# Mutating a nanobody against a bacterial CSD domain-containing protein

Our target is a CSD domain-containing protein from bacteria.

Target sequence: MQKGIIKKIDYIKGFGFILTEDEDEVFFNFRDVHPKFKNKVFKEGETVGFDLKREMKGDRAINLRQV

Starting nanobody: QVQLVESGGGLVQPGGSLRLSCVASGFTSSSDSGASYGWFRQAPGKEREGLSRINYRSGSTTSYSDSVKGRFTISRDNAKNTVYLQMNSLKPEDTAVYYCARFVPDYIGGGYGDYWGQGTQVTVSS

The two are predicted to dock like this:
């Protein structure tokens, strides 16, 4: 599990970006929020936990969670 | 207008080195979020091969194909909006057109949007 700060979130389109400790912005989609937190309204500036999924063309945050 | 321009290709002898540059322009700061850059190559009669990838903003995440690992190094200079590929210990089989690509997350489809440069020729020959 890594931690980061939600930098941007679009509630209508269902995605956002997390600012990591390395100053990367990692994409997440609401479908990738951890199931236990599916009803939580995440906010910009909030510190969250996540797992990093490394794909051929980029990285994604999955299992987004409250910390 | 979005543009990727490769440079630094040329003719080099086996065992030599080259540094390729990829200058990105026309991207907004919001389009940099989650973006990454990759180097690819395509030799005559072969399929395009992925070589390396780097997360543009920090450069903290890199990867390399087995064919170039240990010989090629990807890096970046954010001040110049430039991504580099340092190629050492070049072999004749490295002869190809080298392409820079930029990938951005597709927030609807779960995939990536691709932007490609026009390529730069690298020829490794005696």
């Amino acid at each position: 599990m890594q931690k980061g700060i939600i930098k941007k979130i679009d509630y209508i389109k269902g995605f956002g970006f997390i600012l990591t400790e390395d100053e990367d912005e990692v994409f997440f989609n609401f479908r990738d929020v951890h199931p236990k937190f599916k009803n939580k309204v995440f906010k910009e500036g909030e510190t969250v936990g996540f797992d990093l999924k490394r794909e051929m063309k980029g990285d994604r945050a999955i299992n987004l969670r409250q910390v | 207008q979005v543009q990727l321009v490769e440079s630094g290709g040329g003719l080099v002898q086996p065992g030599g080195s080259l540094r390729l540059s990829c200058v990105a322009s026309g991207f907004t700061s919001s389009s940099d979020s989650g973006a990454s850059y990759g180097w690819f190559r395509q030799a005559p009669g072969k399929e395009r091969e992925g070589l390396s990838r780097i997360n543009y903003r920090s450069g903290s995440t890199t990867s390399y194909s087995d064919s170039v690992k240990g010989r090629f190094t990807i890096s970046r200079d954010n001040a110049k909006n430039t991504v580099y590929l340092q190629m050492n210990s070049l072999k004749p089989e490295d002869t190809a057109v080298y392409y820079c690509a930029r990938f951005v997350p597709d927030y609807i489809g779960g995939g990536y949007g691709d932007y490609w440069g026009q390529g730069t020729q690298v020829t490794v020959s005696s």

Every structure and binding outcome we discuss is computed rather than measured.

## Trial 1: S60->G, F103->W and Y107->D

Against the starting design, S60->G in the binder's CDR2, together with F103->W and Y107->D in CDR3, is predicted to give a poorer binder. Neither design can be placed reliably on the target, so we have no contacts to explain why, and we cannot blame any one mutation. We keep the starting sequence.

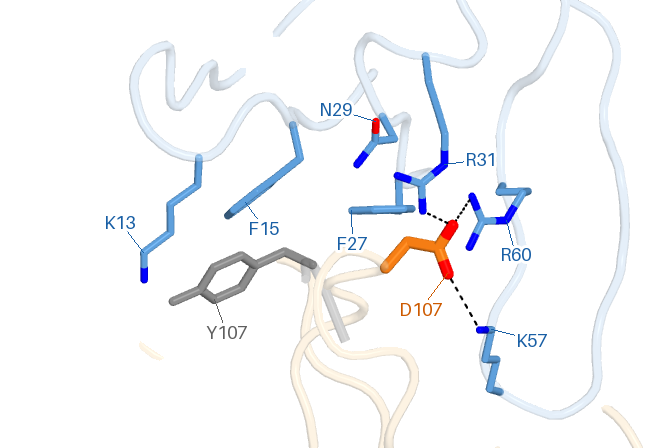
Y107->D with target F15, F27 and R31, showing the old side chain in gray, the new one in orange and target residues in blue. Throughout, dashed lines are the polar contacts of just the one model drawn; only those that persist from model to model count as bonds in the text.

## Trial 2: Y112->W

Owing to Y112->W in CDR3, the modelled complex strengthens. With tyrosine there is no dependable pose, whereas tryptophan hydrogen-bonds to target E55 and rests against target K57, G58 and D59. Its broader ring system plausibly gives this stretch of the target more surface to settle on. We carry W112 forward.

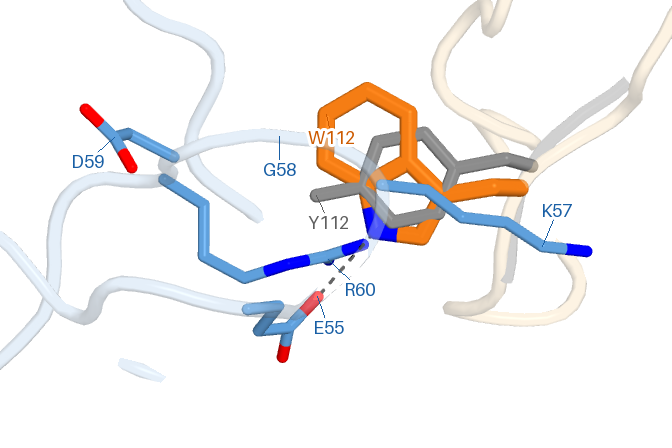
Y112->W beside target E55, K57, G58 and D59.

## Trial 3: S58->H, T61->R and I108->T

In the predictions, S58->H and T61->R in CDR2, along with I108->T in CDR3, appear to boost binding greatly. Binder T61 only grazes target R54 and D59, but the longer arginine lies along R54, despite their like charges, and forms a salt bridge with D59. Binder H58 gives up the serine's hydrogen bonds to target D24 and just brushes D22. The backbone hydrogen bond from binder position 108 moves from target R31 to K13.

The whole pose shifts, too. Binder F40 meets target M56, and binder N55 engages target D24 as binder Y56 leaves it. The new salt bridge is a tempting explanation, but this trial cannot divide the credit. We carry all three mutations forward.

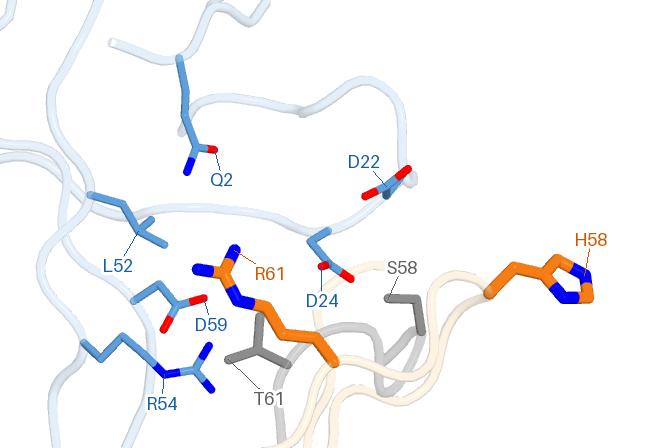
T61->R and S58->H with target D22, D24, R54 and D59.

## Trial 4: R53->K, N55->S and D106->P

Note what R53->K, N55->S and D106->P do together: they sharply weaken predicted affinity. In CDR2, R53 forms a salt bridge with target D59, and N55 hydrogen-bonds to target D24. In CDR3, D106 skims target F15 and F17. The variant has no trustworthy pose. Lysine lacks arginine's forked head, serine has a shorter reach, and proline constrains the backbone, so any of them could be responsible. We keep none.

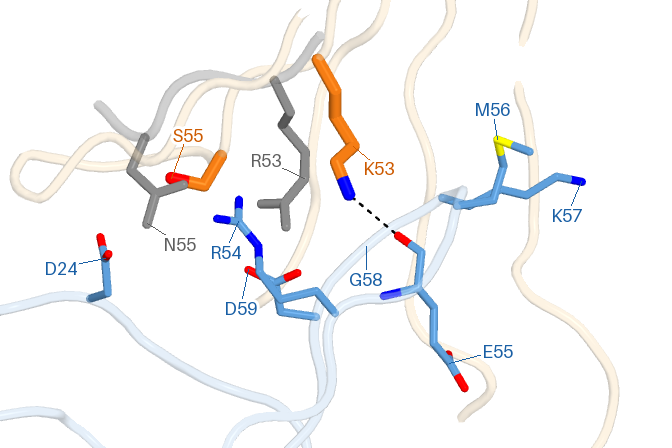
R53->K and N55->S with target D24 and the stretch from R54 to D59.

## Trial 5: H58->S

Against the best design so far, H58->S is predicted to leave binding about the same. Restoring serine in CDR2 trades a light touch on target D22 for a hydrogen bond to target D24, while the binder's framework S63 loses its bond to target R54. This suggests that the gain in trial 3 comes from T61->R, I108->T or both. H58 stays.

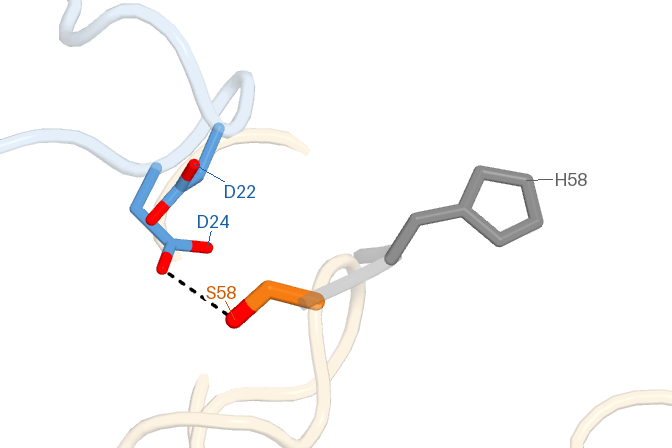
H58->S near target D22 and D24.

## Trial 6: S36->L

With S36->L in CDR1, the computed complex weakens. Serine hardly reaches target K57, whereas leucine presses against target G58. Meanwhile, target E25 gains contact with binder W112 but loses its hydrogen bond from binder S33. Perhaps the added bulk disturbs CDR1 more than the packing repays. We keep S36.

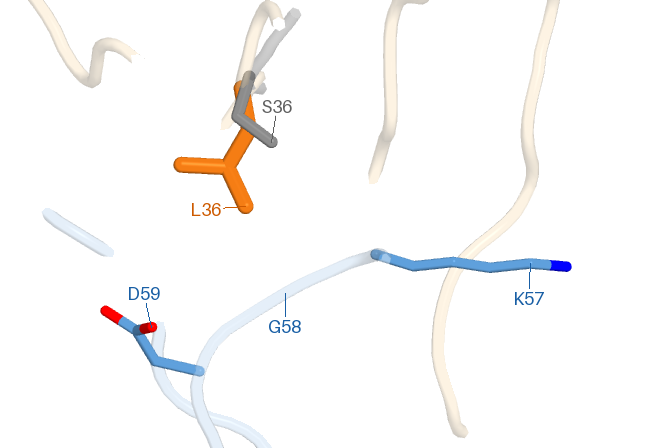
S36->L beside target K57, G58 and D59.

## Trial 7: W112->R

By the calculations, W112->R appears to compromise binding severely. In the best design so far, this CDR3 tryptophan touches both the target's aromatic pair, F17 and F27, and its K57 and G58. With arginine, no reliable pose emerges. A flexible, positive side chain is probably a poor substitute for a broad ring, particularly next to a lysine. We keep W112.

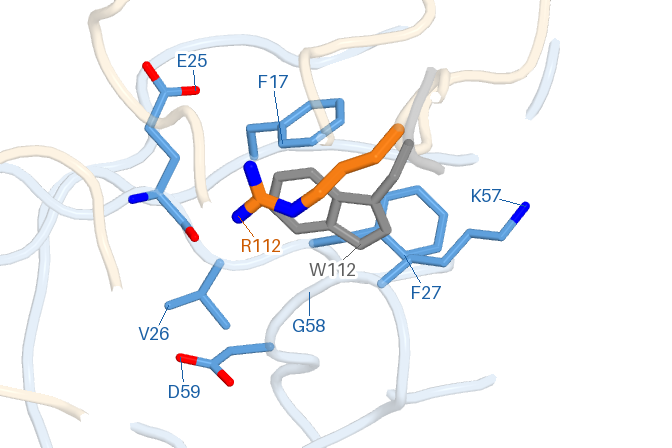
W112->R laid onto the earlier design's pose, with target F17, F27, K57 and G58.

## Trial 8: G110->A

Now consider G110->A in CDR3: it greatly lowers expected affinity. Glycine sits just within reach of target F15 and F27. Alanine instead makes a backbone hydrogen bond to target R60, in a shifted pose that separates binder P105 from target F17 and breaks the salt bridge between binder R57 and target E23. The loop may need glycine's small size or backbone freedom, and we retain it.

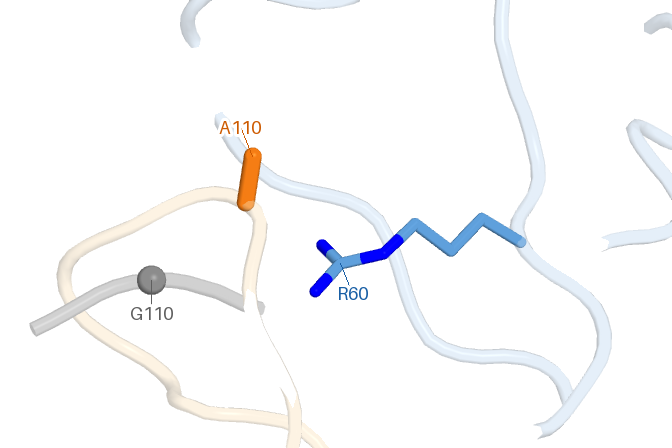
G110->A near target R60, with the old binder laid onto the new pose.

## Trial 9: F103->W

Compared with the best design so far, F103->W in CDR3 is predicted to make a poorer binder. Either ring lies against target K57, so the larger one finds no new partner. Elsewhere, binder S36 and H58 gain hydrogen bonds to the target's backbone, but binder N55 loses its packing with target D24, and binder R57 its salt bridge with target E23. The cost may therefore be indirect. F103 stays.

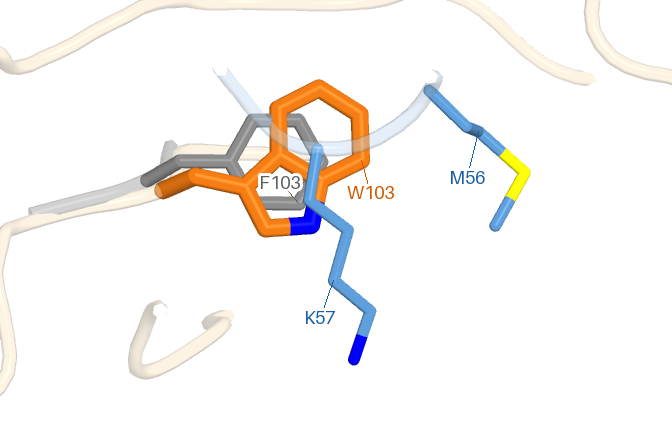
F103->W beside target M56 and K57.

## Trial 10: R57->K, G111->N and W112->F

Owing to R57->K in CDR2, combined with G111->N and W112->F in CDR3, the modelled complex weakens dramatically. Beforehand, binder R57 pairs with target E23, while binder G111 and W112 lie by target F17 and F27. Afterwards, the binder cannot be placed with confidence. Preserving a charge and an aromatic ring is evidently not enough in this combination, though we cannot single out a cause. We drop all three.

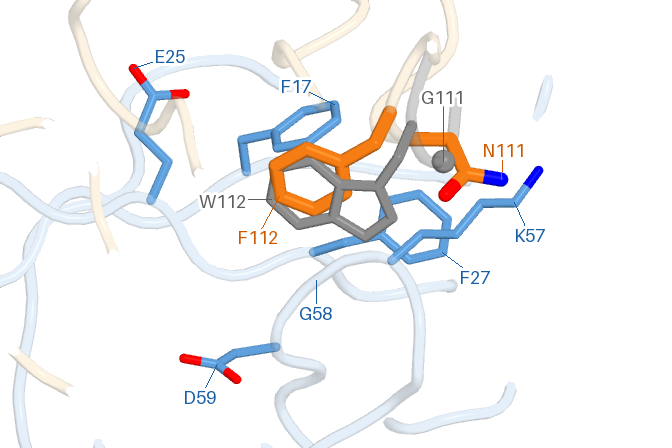
W112->F and G111->N laid onto the earlier design's pose, with target F17, F27 and K57.

## Trial 11: W112->Y

According to the predictions, W112->Y, a return to the starting residue, appears to damage binding badly. Tyrosine stays against target K57 and G58 and hydrogen-bonds to target E55, R60 and the G58 backbone. But the pose shifts, and the ring loses target F17 and F27. We can infer that the added hydrogen bonds do not make up for leaving that aromatic surface. W112 remains.

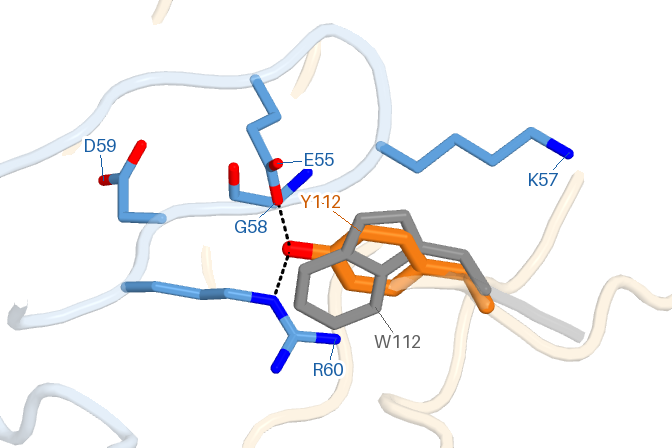
W112->Y with target E55, K57, G58 and R60, the old binder laid onto the new pose.

## Trial 12: R53->N

Take R53->N in CDR2: it weakens predicted affinity. Although arginine sits near the positive R54 of the target, it forms a salt bridge with target D59, bonds to the E55 backbone and lies across K57 and G58. The shorter, neutral asparagine exchanges all this for packing and a backbone hydrogen bond at target M56. Reach and charge both seem useful here, and we keep R53.

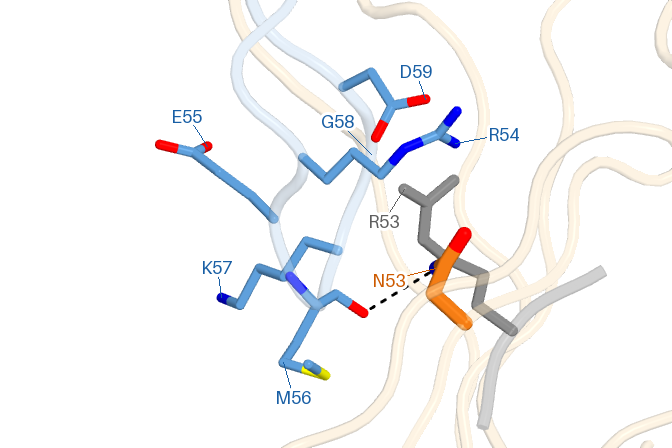
R53->N along the target stretch from R54 to D59.

## Trial 13: S33->W

Against the best design so far, S33->W in CDR1 is predicted to leave us a far poorer binder. Serine hydrogen-bonds to target E25. Tryptophan covers target F17 and E25 but gives up that bond. Crowding a carboxylate while removing one of its partners may be costly, although the contacts alone do not account for so large a drop. S33 stays.

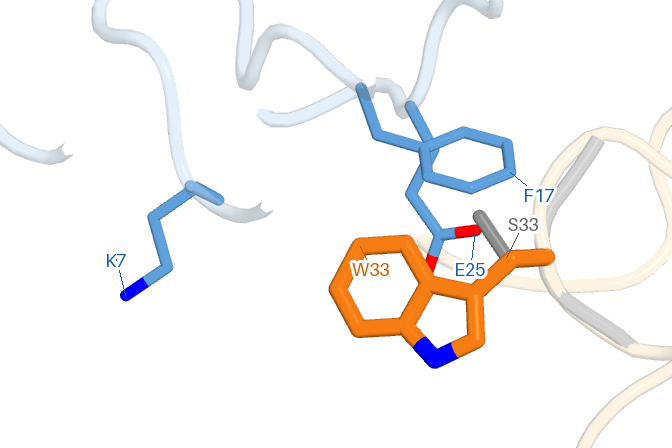
S33->W with target K7, F17 and E25, the old binder laid onto the new pose.

## Trial 14: W112->F

With W112->F alone, the computed complex weakens. Phenylalanine keeps tryptophan's target partners, F17, F27, K57 and G58, though binder R57 loses its salt bridge with target E23. The penalty is milder than for tyrosine or arginine. Together, these results suggest that the site prefers a large, mostly nonpolar ring, with phenylalanine too small and tyrosine's hydroxyl favoring another arrangement. We hold on to W112.

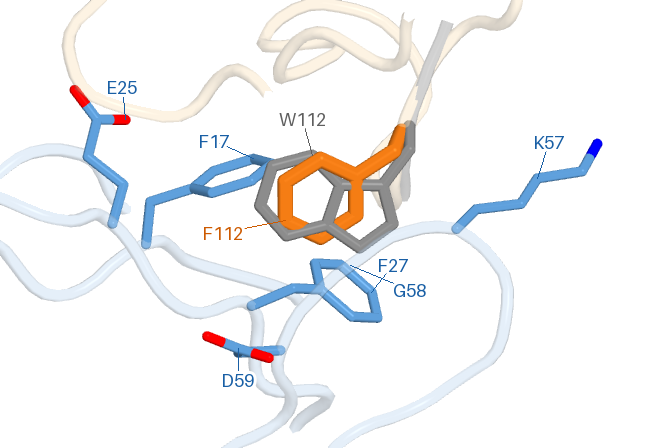
W112->F among target F17, F27, K57 and G58.

## Trial 15: G111->S

As modelled, G111->S in CDR3 appears to compromise binding heavily. Glycine lightly touches target F17 and F27, whereas serine ends up grazing target R60 in an altered pose. Binder P105 slides from target F17 to F27, and binder R57 again loses its salt bridge. As at binder position 110, even a small side chain seems to upset the loop's fit. We keep G111.

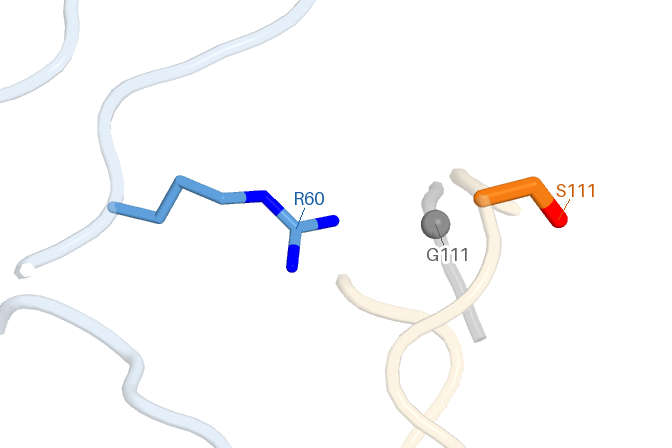
G111->S near target R60, with the old binder laid onto the new pose.

## Trial 16: R53->H, R57->T and D106->G

Note the effect of R53->H and R57->T in CDR2 with D106->G in CDR3: predicted affinity falls steeply. The pose moves, leaving binder H53 against target G58, binder T57 hydrogen-bonded to target D24, and binder G106 faintly touching target F27 and R60. Both arginines' salt bridges, to target D59 and E23, are gone. That is a plausible cause, but a looser CDR3 could also contribute. We keep none of the three.

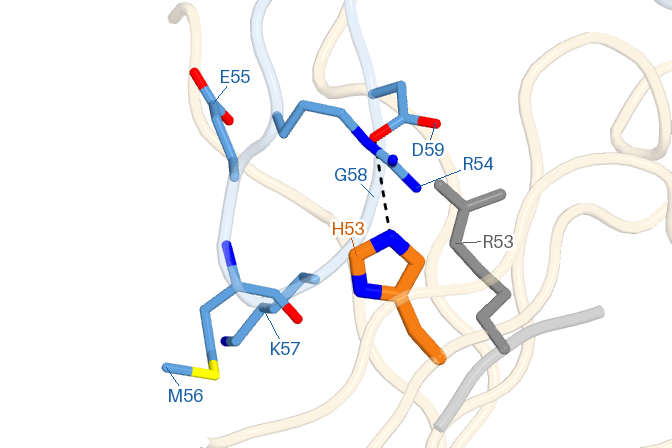
R53->H along the target stretch from R54 to D59.

## What this target wants from a binder

The best design overall comes from trial 3. It carries S58->H, T61->R, I108->T and Y112->W, has a confidently modelled interface, and is predicted to bind far better than the start.

Final nanobody: QVQLVESGGGLVQPGGSLRLSCVASGFTSSSDSGASYGWFRQAPGKEREGLSRINYRHGSRTSYSDSVKGRFTISRDNAKNTVYLQMNSLKPEDTAVYYCARFVPDYTGGGWGDYWGQGTQVTVSS

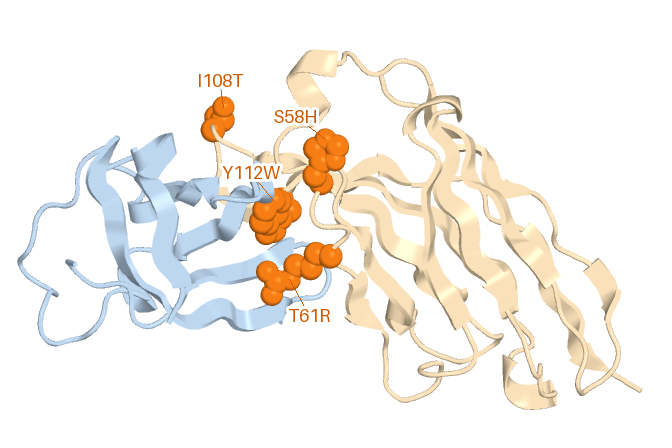
The whole final complex, with the target pale blue, the binder pale orange and the side chains that differ from the start as orange spheres.

In CDR3, the predictions favor tryptophan at 112, spanning target F17, F27, K57 and G58, with glycines at 110 and 111 beside it. Binder P105 and Y107 add cover over target F17 and E25, while binder F103 and D114 meet target K57 with a ring and a negative charge.

In CDR2, they favor long, positive side chains reaching the target's acidic residues: binder R53 and R61 for target D59, and binder R57 for target E23. Of these, only R53 is tested alone. Binder N55 supplies a hydrogen bond to target D24, and position 58 accepts histidine or serine about equally.

They disfavor added bulk at binder S33, S36 and F103, side chains at those two glycines, and a shorter, neutral residue at 53. Several such mutations create new contacts yet lower predicted affinity, so we should weigh each contact gained against what the rest of the interface gives up.